Researcher: A tryptophan on a loop marks this site, alongside nonpolar side chains from strands and a helix. The target is a CYTH domain-containing protein from Prochlorococcus.

Target sequence: MGLEIERRFIVQGNAWKELSTEVKAFHQGYFSTSFEEWIVRLRIINEKHSEITLKARATEMINHEFEYPIPIKDALYMWDLISNKIKKKRHILNFEQGKWVVDCFEGKNFPLVLAEVELNSEKEKITKPSWCSHEITGVKSFSNAALAKSPITEWSITERQRFNLQ

Starting 73-residue minibinder: GDDLFDELDDELVERALSALEKMRLAMKKAGGGEGEADARIDKIFDRIAKAFKQLVRRVRRRRRRRRRRRRRR

Here is the predicted structure of the unmutated complex.
């Protein structure tokens, strides 16, 4: 079981696109209930690789995370049985200021674009890129599990305006 | 760091195993309760649960060794 330490931001504009070097297609399904501390997630990557993730929040920036690869045939079988799903394209950035990715959400979360930076410690300082706006680290409604259950297209106008969303 | 895993307590581990068990049962129900489908789901979740338990044991063993080394100073 590893720790994932990250900060998350809403993305504005297109300046980050020039930094993108690799794009991965993610299909993610969630087995969660509203009362579970642990999130159980199926992730299918580029329709070729798949994994089960167990994830529990330790702090707003830190999660306990266990990832276990499963055969794609098993994942596809499980996929048909899951109701809470998201689809996104993850861009891996060539960017000196850290390990940054940009996720472009599709389907019911379109046109949401979020950035994540992986940190080596909770106290690590970052320089916020010009293409990042609101920090959403620890904001539960922006977790992938929450977005799978309550996509942004179903949010109230007030909630969307709070984060300057369309 | 080492301190970020300080409290992988029994309750947290048991909740994770409980979450896996709940999902196994939900998937068997969604799959219609057929013997072959149930067996396939059981095999998948048995492997996941085994891997998780092994990881927990490794983390706990590593922490015990570090505590012994600090006390020997």
């Amino acid at each position: 079981m590893g720790l994932e330490i990250e900060r998350r931001f809403i993305v504005q504009g297109n300046a980050w696109k020039e930094l993108s070097t690799e794009v991965k297609a993610f299909h993610q399904g969630y087995f969660s209930t509203s009362f579970e501390e642990w999130i159980v997630r199926l992730r299918i990557i580029n329709e070729k690789h798949s994994e089960i993730t167990l994830k529990a929040r330790a702090t707003e920036m830190i999660n306990h995370e266990f990832e276990y690869p499963i055969p794609i045939k098993d994942a596809l079988y499980m996929w048909d049985l899951i109701s809470n799903k998201i689809k996104k394209k993850r861009h891996i950035l060539n960017f000196e200021q850290g390990k940054w990715v940009v996720d472009c959400f599709e389907g019911k979360n379109f046109p949401l674009v979020l950035a994540e930076v992986e940190l080596n410690s909770e106290k690590e300082k970052i320089t916020k890129p010009s293409w990042c706006s609101h920090e959403i680290t620890g904001v539960k409604s922006f977790s992938n599990a929450a977005l799978a259950k309550s996509p942004i297209t179903e949010w109230s106008i007030t909630e969307r305006q709070r984060f300057n969303l369309q | 760091g080492d301190d970020l895993f300080d409290e992988l307590d029994d309750e947290l581990v048991e909740r994770a195993l409980s979450a896996l068990e709940k999902m196994r049962l939900a998937m068997k129900k969604a799959g219609g309760g057929e013997g072959e489908a149930d067996a396939r789901i059981d095999k998948i979740f048995d492997r996941i649960a085994k891997a998780f338990k092994q990881l927990v044991r490794r983390v706990r063993r590593r922490r015990r060794r570090r505590r012994r080394r600090r006390r020997r100073r």

Modeller: The binder's short first helix lies by the target's amino terminus, while its second and third helices cover that nonpolar surface. All structures and binding outcomes here are computed predictions, not measurements.

Researcher: Is p.Ala16Ile predicted to be a gain-of-affinity substitution?

Modeller: No, predicted affinity falls. Binder Ala16, in the second helix, rests against target Trp38. With isoleucine there is no reliable pose to inspect, though a branched side chain may be too bulky here.

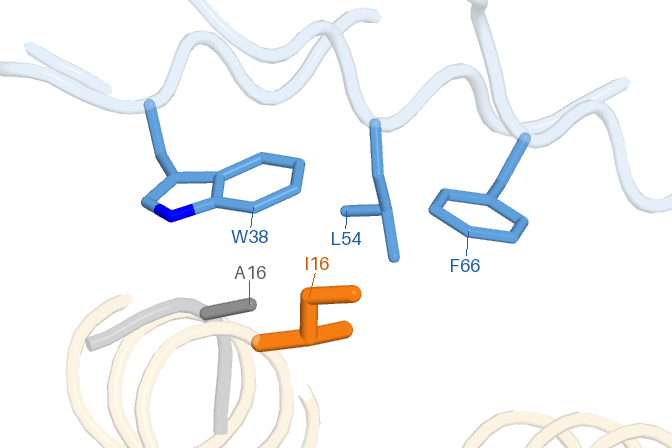
Binder p.Ala16Ile near target Trp38, Leu54 and Phe66, with the old side chain gray, the new one orange and target residues blue. Dashes in these pictures mark polar contacts in a single prediction; the description keeps to bonds found in a majority of the models.

Researcher: Is p.Arg15Lys expected to favour binding?

Modeller: Yes, it is predicted to be favourable, and becomes the parent. Arginine in the second helix forms a salt bridge with target Glu37, whereas lysine keeps the charge but only grazes target Glu36 and Trp38. These contacts don't explain the gain.

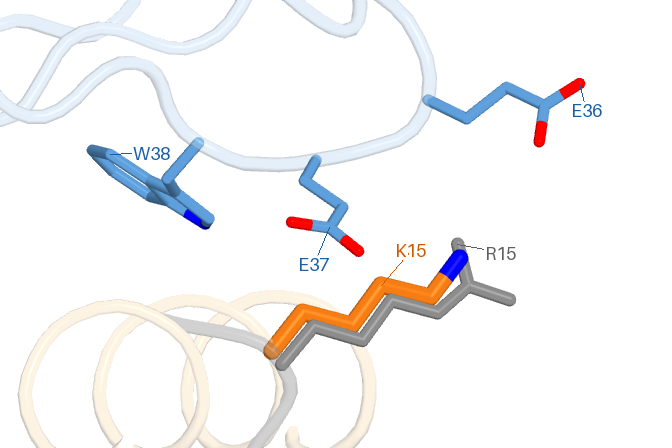
Binder p.Arg15Lys beside target Glu36, Glu37 and Trp38.

Researcher: In the model, does p.Phe5Trp tighten or loosen the complex?

Modeller: Neither; the modelled complex is about as tight. Both rings lie against target Leu3 from the first helix, so the larger one seems to add nothing. Phenylalanine stays.

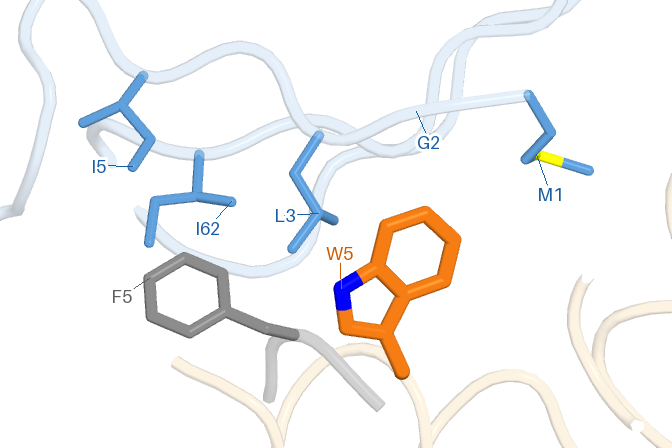
Binder p.Phe5Trp near target Met1, Gly2 and Leu3.

Researcher: Relative to the parent, is p.Leu20Phe a tighter or looser binder?

Modeller: Looser, by prediction. Either side chain reaches from the second helix to target Leu54, but with phenylalanine, binder Phe5, Arg47 and Ala51 lose contact with target Leu3, Tyr68 and Phe66, respectively. The rigid ring may disturb how the helices settle.

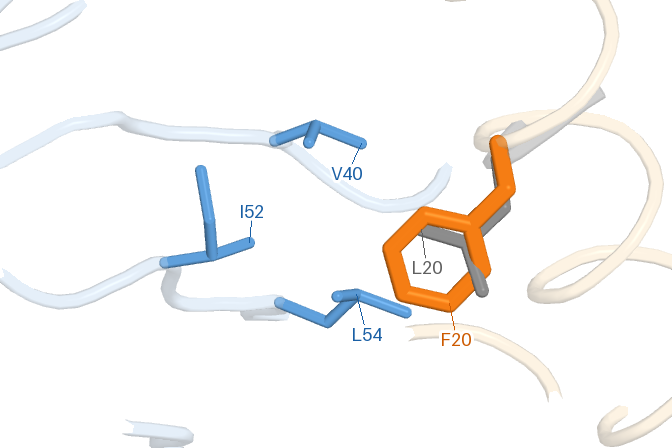
Binder p.Leu20Phe with target Val40, Ile52 and Leu54.

Researcher: Does p.Ile44Val raise predicted affinity?

Modeller: No, it is essentially unchanged. Valine, one carbon shorter, still meets target Asp74 and Met78 from the third helix. Nearby, binder Arg47 trades packing against target Tyr68 for a hydrogen bond to the backbone of target Pro69. The parent keeps isoleucine.

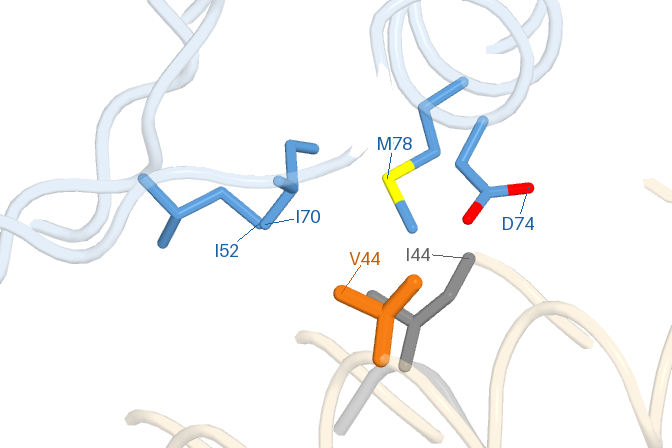
Binder p.Ile44Val facing target Asp74 and Met78.

Researcher: Would p.Arg40Ser be a favourable change?

Modeller: No, it is predicted to be strongly unfavourable. From the third helix, binder Arg40 forms a salt bridge with target Asp74, hydrogen-bonds to the target's Lys73 backbone and leans on its Tyr77. The serine variant has no dependable pose, plausibly because it lacks both the reach and the charge.

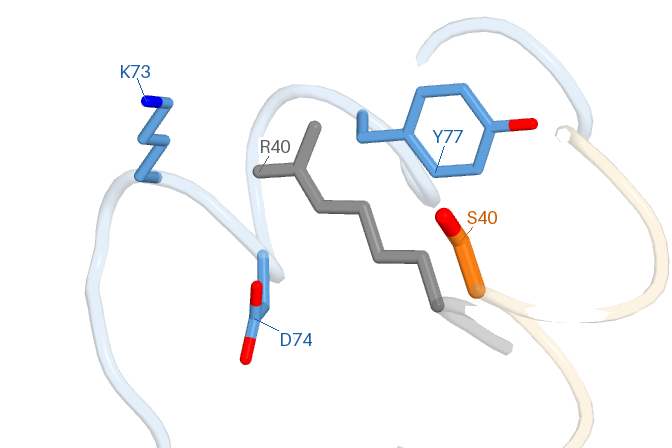
Binder p.Arg40Ser near target Lys73, Asp74 and Tyr77.

Researcher: What does p.Leu55Asp do to the modelled complex?

Modeller: It tightens it greatly, and joins Lys15 in the parent. Leucine, in the third helix, touches target Met1 and Phe66. Aspartate keeps both contacts and adds a hydrogen bond to target Tyr68, whose hydroxyl is a natural partner for a carboxylate. That bond may drive the gain, but other contacts move too: binder Leu8 now meets target Trp38 and Phe66, while binder Phe5 leaves target Leu3.

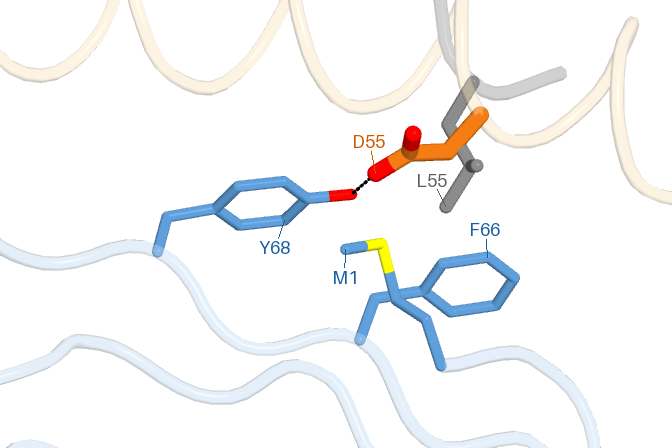
Binder p.Leu55Asp with target Met1, Phe66 and Tyr68.

Researcher: Is p.Met27Leu tighter or looser than this parent?

Modeller: Neither; predicted affinity roughly matches. Both side chains extend from the second helix to target Phe31, Met78 and Leu81, suggesting that this patch needs nonpolar bulk more than sulfur. Methionine remains.

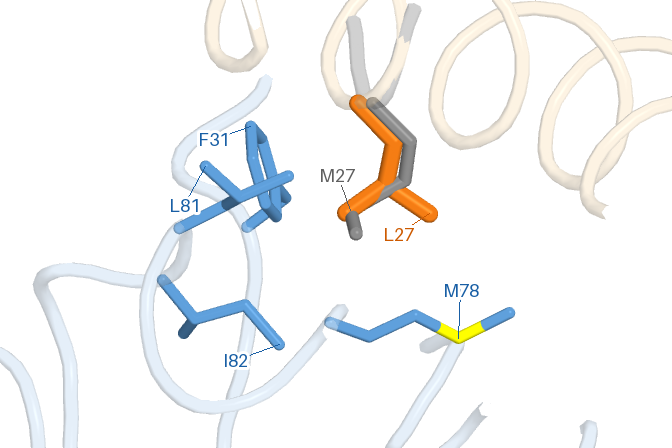
Binder p.Met27Leu among target Phe31, Met78 and Leu81.

Researcher: Does p.Ile48Glu bring a gain in affinity?

Modeller: No, it lowers predicted affinity. Isoleucine, midway along the third helix, sits against target Ile52 and Tyr68. Glutamate keeps the first but exchanges the tyrosine for target Ile70, and binder Leu8 loses target Trp38 and His64. A charge between two isoleucines probably sheds water without compensation.

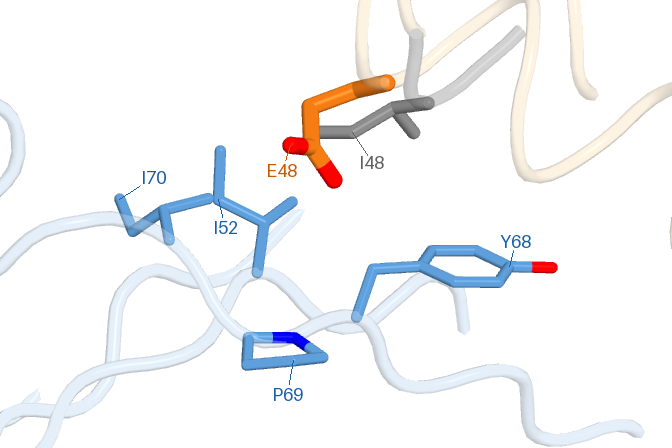
Binder p.Ile48Glu near target Ile52, Tyr68 and Ile70.

Researcher: Is p.Ala51Asn favourable for binding?

Modeller: It is predicted to be neutral, so alanine stays. Asparagine lies against target Tyr68 from the third helix, just as alanine does. Binder Arg47 loses its hydrogen bond to the target's Pro69 backbone at no evident cost.

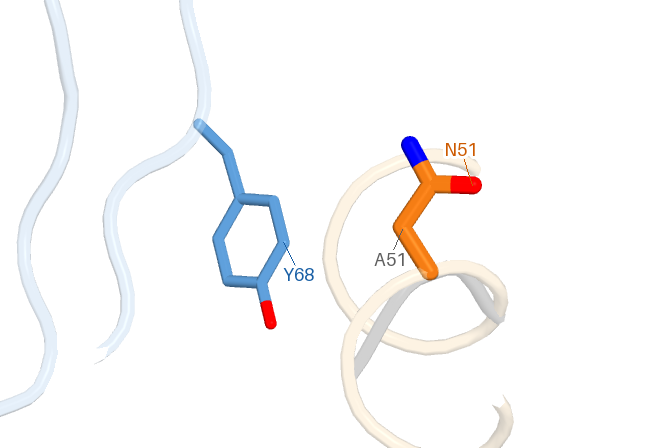
Binder p.Ala51Asn beside target Tyr68.

Researcher: Does the next step, p.Ala16Leu, tighten or loosen the complex?

Modeller: It loosens the modelled complex sharply. Leucine meets target Phe66 in place of alanine's partner, Trp38. Binder Leu8 also loses that tryptophan, as does the backbone hydrogen bond involving binder Leu12. The extra bulk seems to disrupt the close fit around the loop.

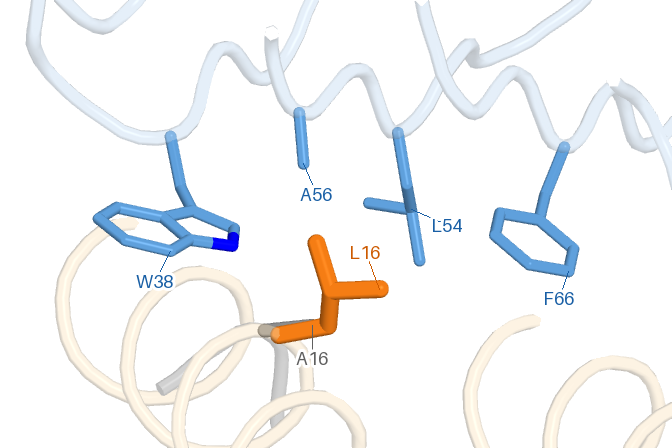
Binder p.Ala16Leu with target Trp38, Leu54 and Phe66.

Researcher: How does p.Asp6Ser compare with the parent?

Modeller: Predicted affinity is similar, and aspartate is retained. It touches target Leu3 from the first helix, whereas serine merely brushes target Ala58 and His64. Neither the charge nor that contact appears essential.

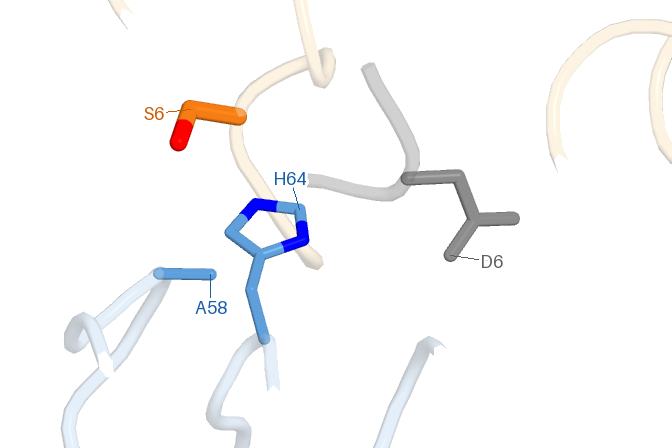
Binder p.Asp6Ser near target Ala58 and His64, with the old binder laid onto the new pose.

Researcher: Is p.Ala16Arg a gain-of-affinity substitution?

Modeller: No, predicted affinity drops steeply. Arginine keeps target Trp38, reaches its Leu54 and Phe66, and hydrogen-bonds to its Tyr68. But the pose shifts, and binder Leu8 loses target Trp38, His64 and Phe66. Since isoleucine and leucine also fare worse than alanine, the likely problem is size, which extra contacts don't offset.

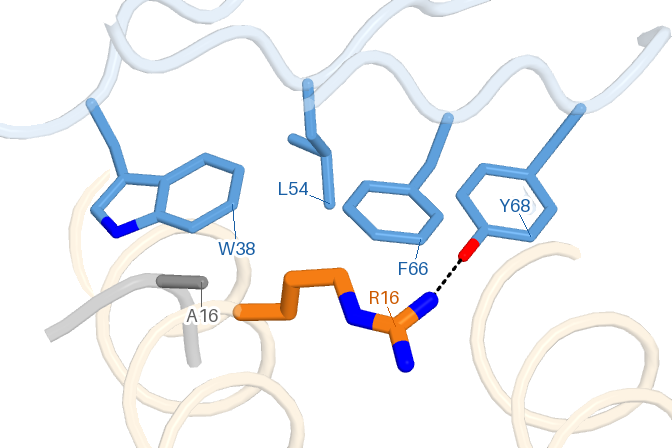
Binder p.Ala16Arg among target Trp38, Leu54, Phe66 and Tyr68.

Researcher: Should p.Leu12Gln help binding?

Modeller: The prediction is neither help nor harm. Leucine, early in the second helix, rests on target Glu37 and Trp38. Glutamine hydrogen-bonds to both instead, and the backbone bond to Trp38 persists. Polar contacts seem to replace packing evenly, and the parent keeps leucine.

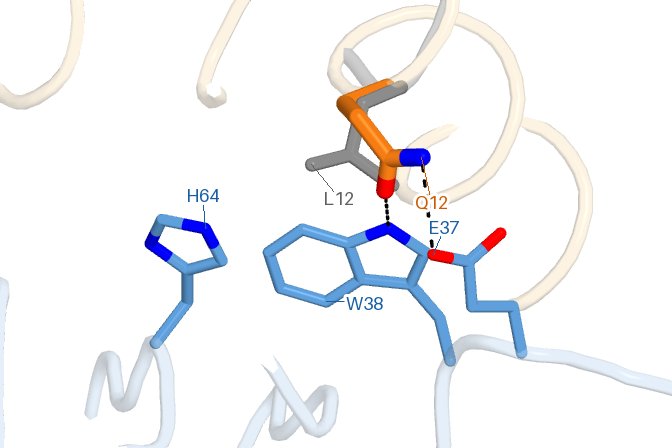
Binder p.Leu12Gln with target Glu37, Trp38 and His64.

Researcher: Does p.Val59Glu make the complex tighter or looser?

Modeller: Neither, in the model, so valine stays. Farther along the third helix, it only skims target Gly2 and Phe66, while glutamate settles against Gly2. This peripheral position can probably leave a charge in water.

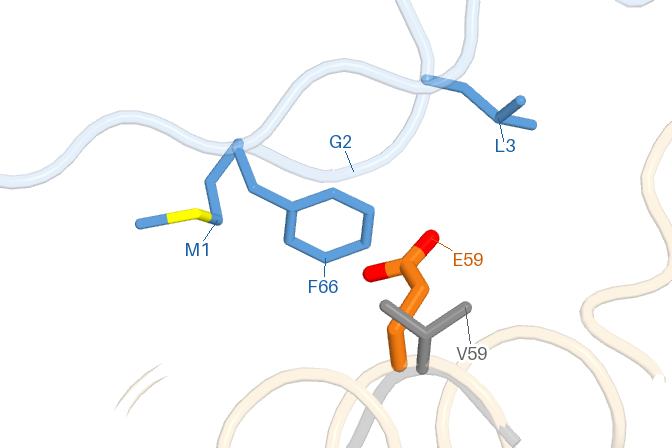
Binder p.Val59Glu near target Gly2 and Phe66.

Researcher: Against the parent, is p.Ala51Gln a tighter binder?

Modeller: No, predicted affinity is level. Like alanine and asparagine, glutamine touches target Tyr68. There seems to be room for an amide but no reward for one, so alanine remains.

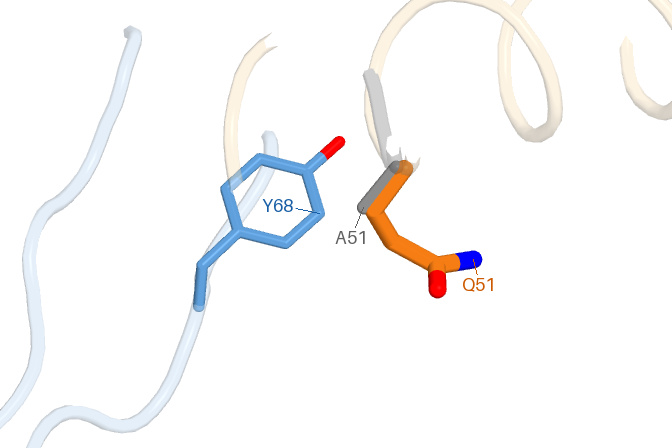
Binder p.Ala51Gln beside target Tyr68.

Researcher: Does affinity improve with p.Ile41Phe?

Modeller: No, the prediction hardly moves. Isoleucine in the third helix contacts target Tyr77 and Met78, and phenylalanine adds target Leu81. This helical face appears to accept the ring without benefiting, and isoleucine is kept.

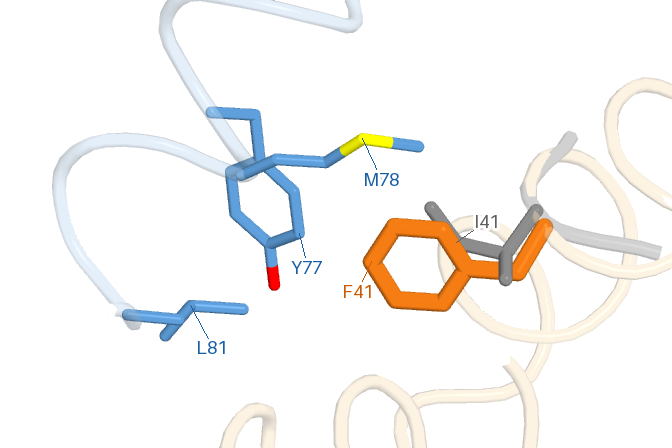
Binder p.Ile41Phe facing target Tyr77, Met78 and Leu81.

Researcher: Is p.Ala30Leu a favourable change?

Modeller: It is neutral by prediction, and is not carried forward. Late in the second helix, both residues touch target Leu81. Leucine finds no new partner, which may be why its greater size adds nothing.

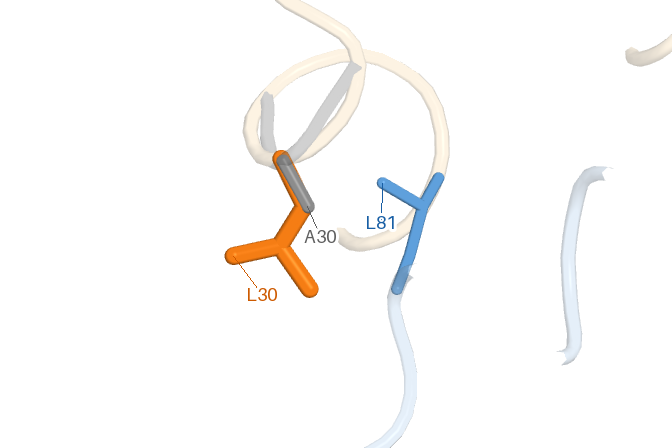
Binder p.Ala30Leu beside target Leu81.

Researcher: Which design is best overall?

Modeller: It is p.Arg15Lys+p.Leu55Asp, predicted to bind far better than the start, with a confidently modelled interface. In this complex, binder Lys15 does form a salt bridge with target Glu37.

Final sequence: GDDLFDELDDELVEKALSALEKMRLAMKKAGGGEGEADARIDKIFDRIAKAFKQDVRRVRRRRRRRRRRRRRR

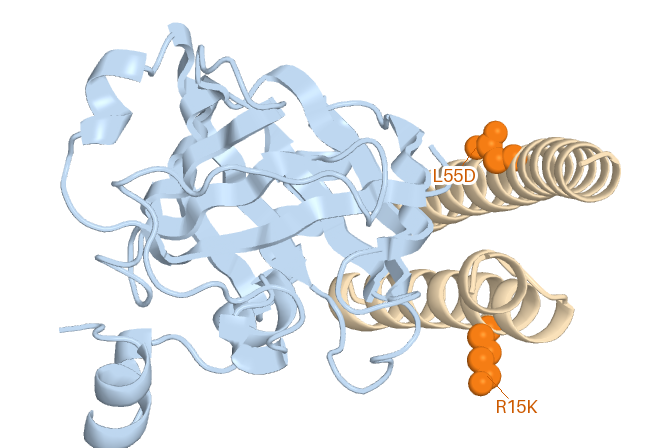
The final complex, with the target pale blue, the binder pale orange and side chains that differ from the start as orange spheres.

Researcher: What does this target want from a binder?

Modeller: The predictions favour a nonpolar core with well-placed polar partners. In that core, binder Leu20 and Phe52 meet target Leu54, binder Ile48 meets target Ile52 and Tyr68, and binder Met23 and Met27 cover target Phe31. Around target Trp38, they favour a small residue at binder position 16, with binder Leu8 and Leu12 alongside. Among polar residues, they favour binder Arg40 opposite target Asp74, binder Asp55 within reach of target Tyr68, and lysine over arginine at binder position 15.

Binder positions 5, 6, 12, 27, 30, 41, 44, 51 and 59 tolerate the substitutions tried, with no predicted gain. The predictions argue against bulk at binder position 16, phenylalanine at 20, glutamate at 48, and trading the long, positive side chain at 40 for serine.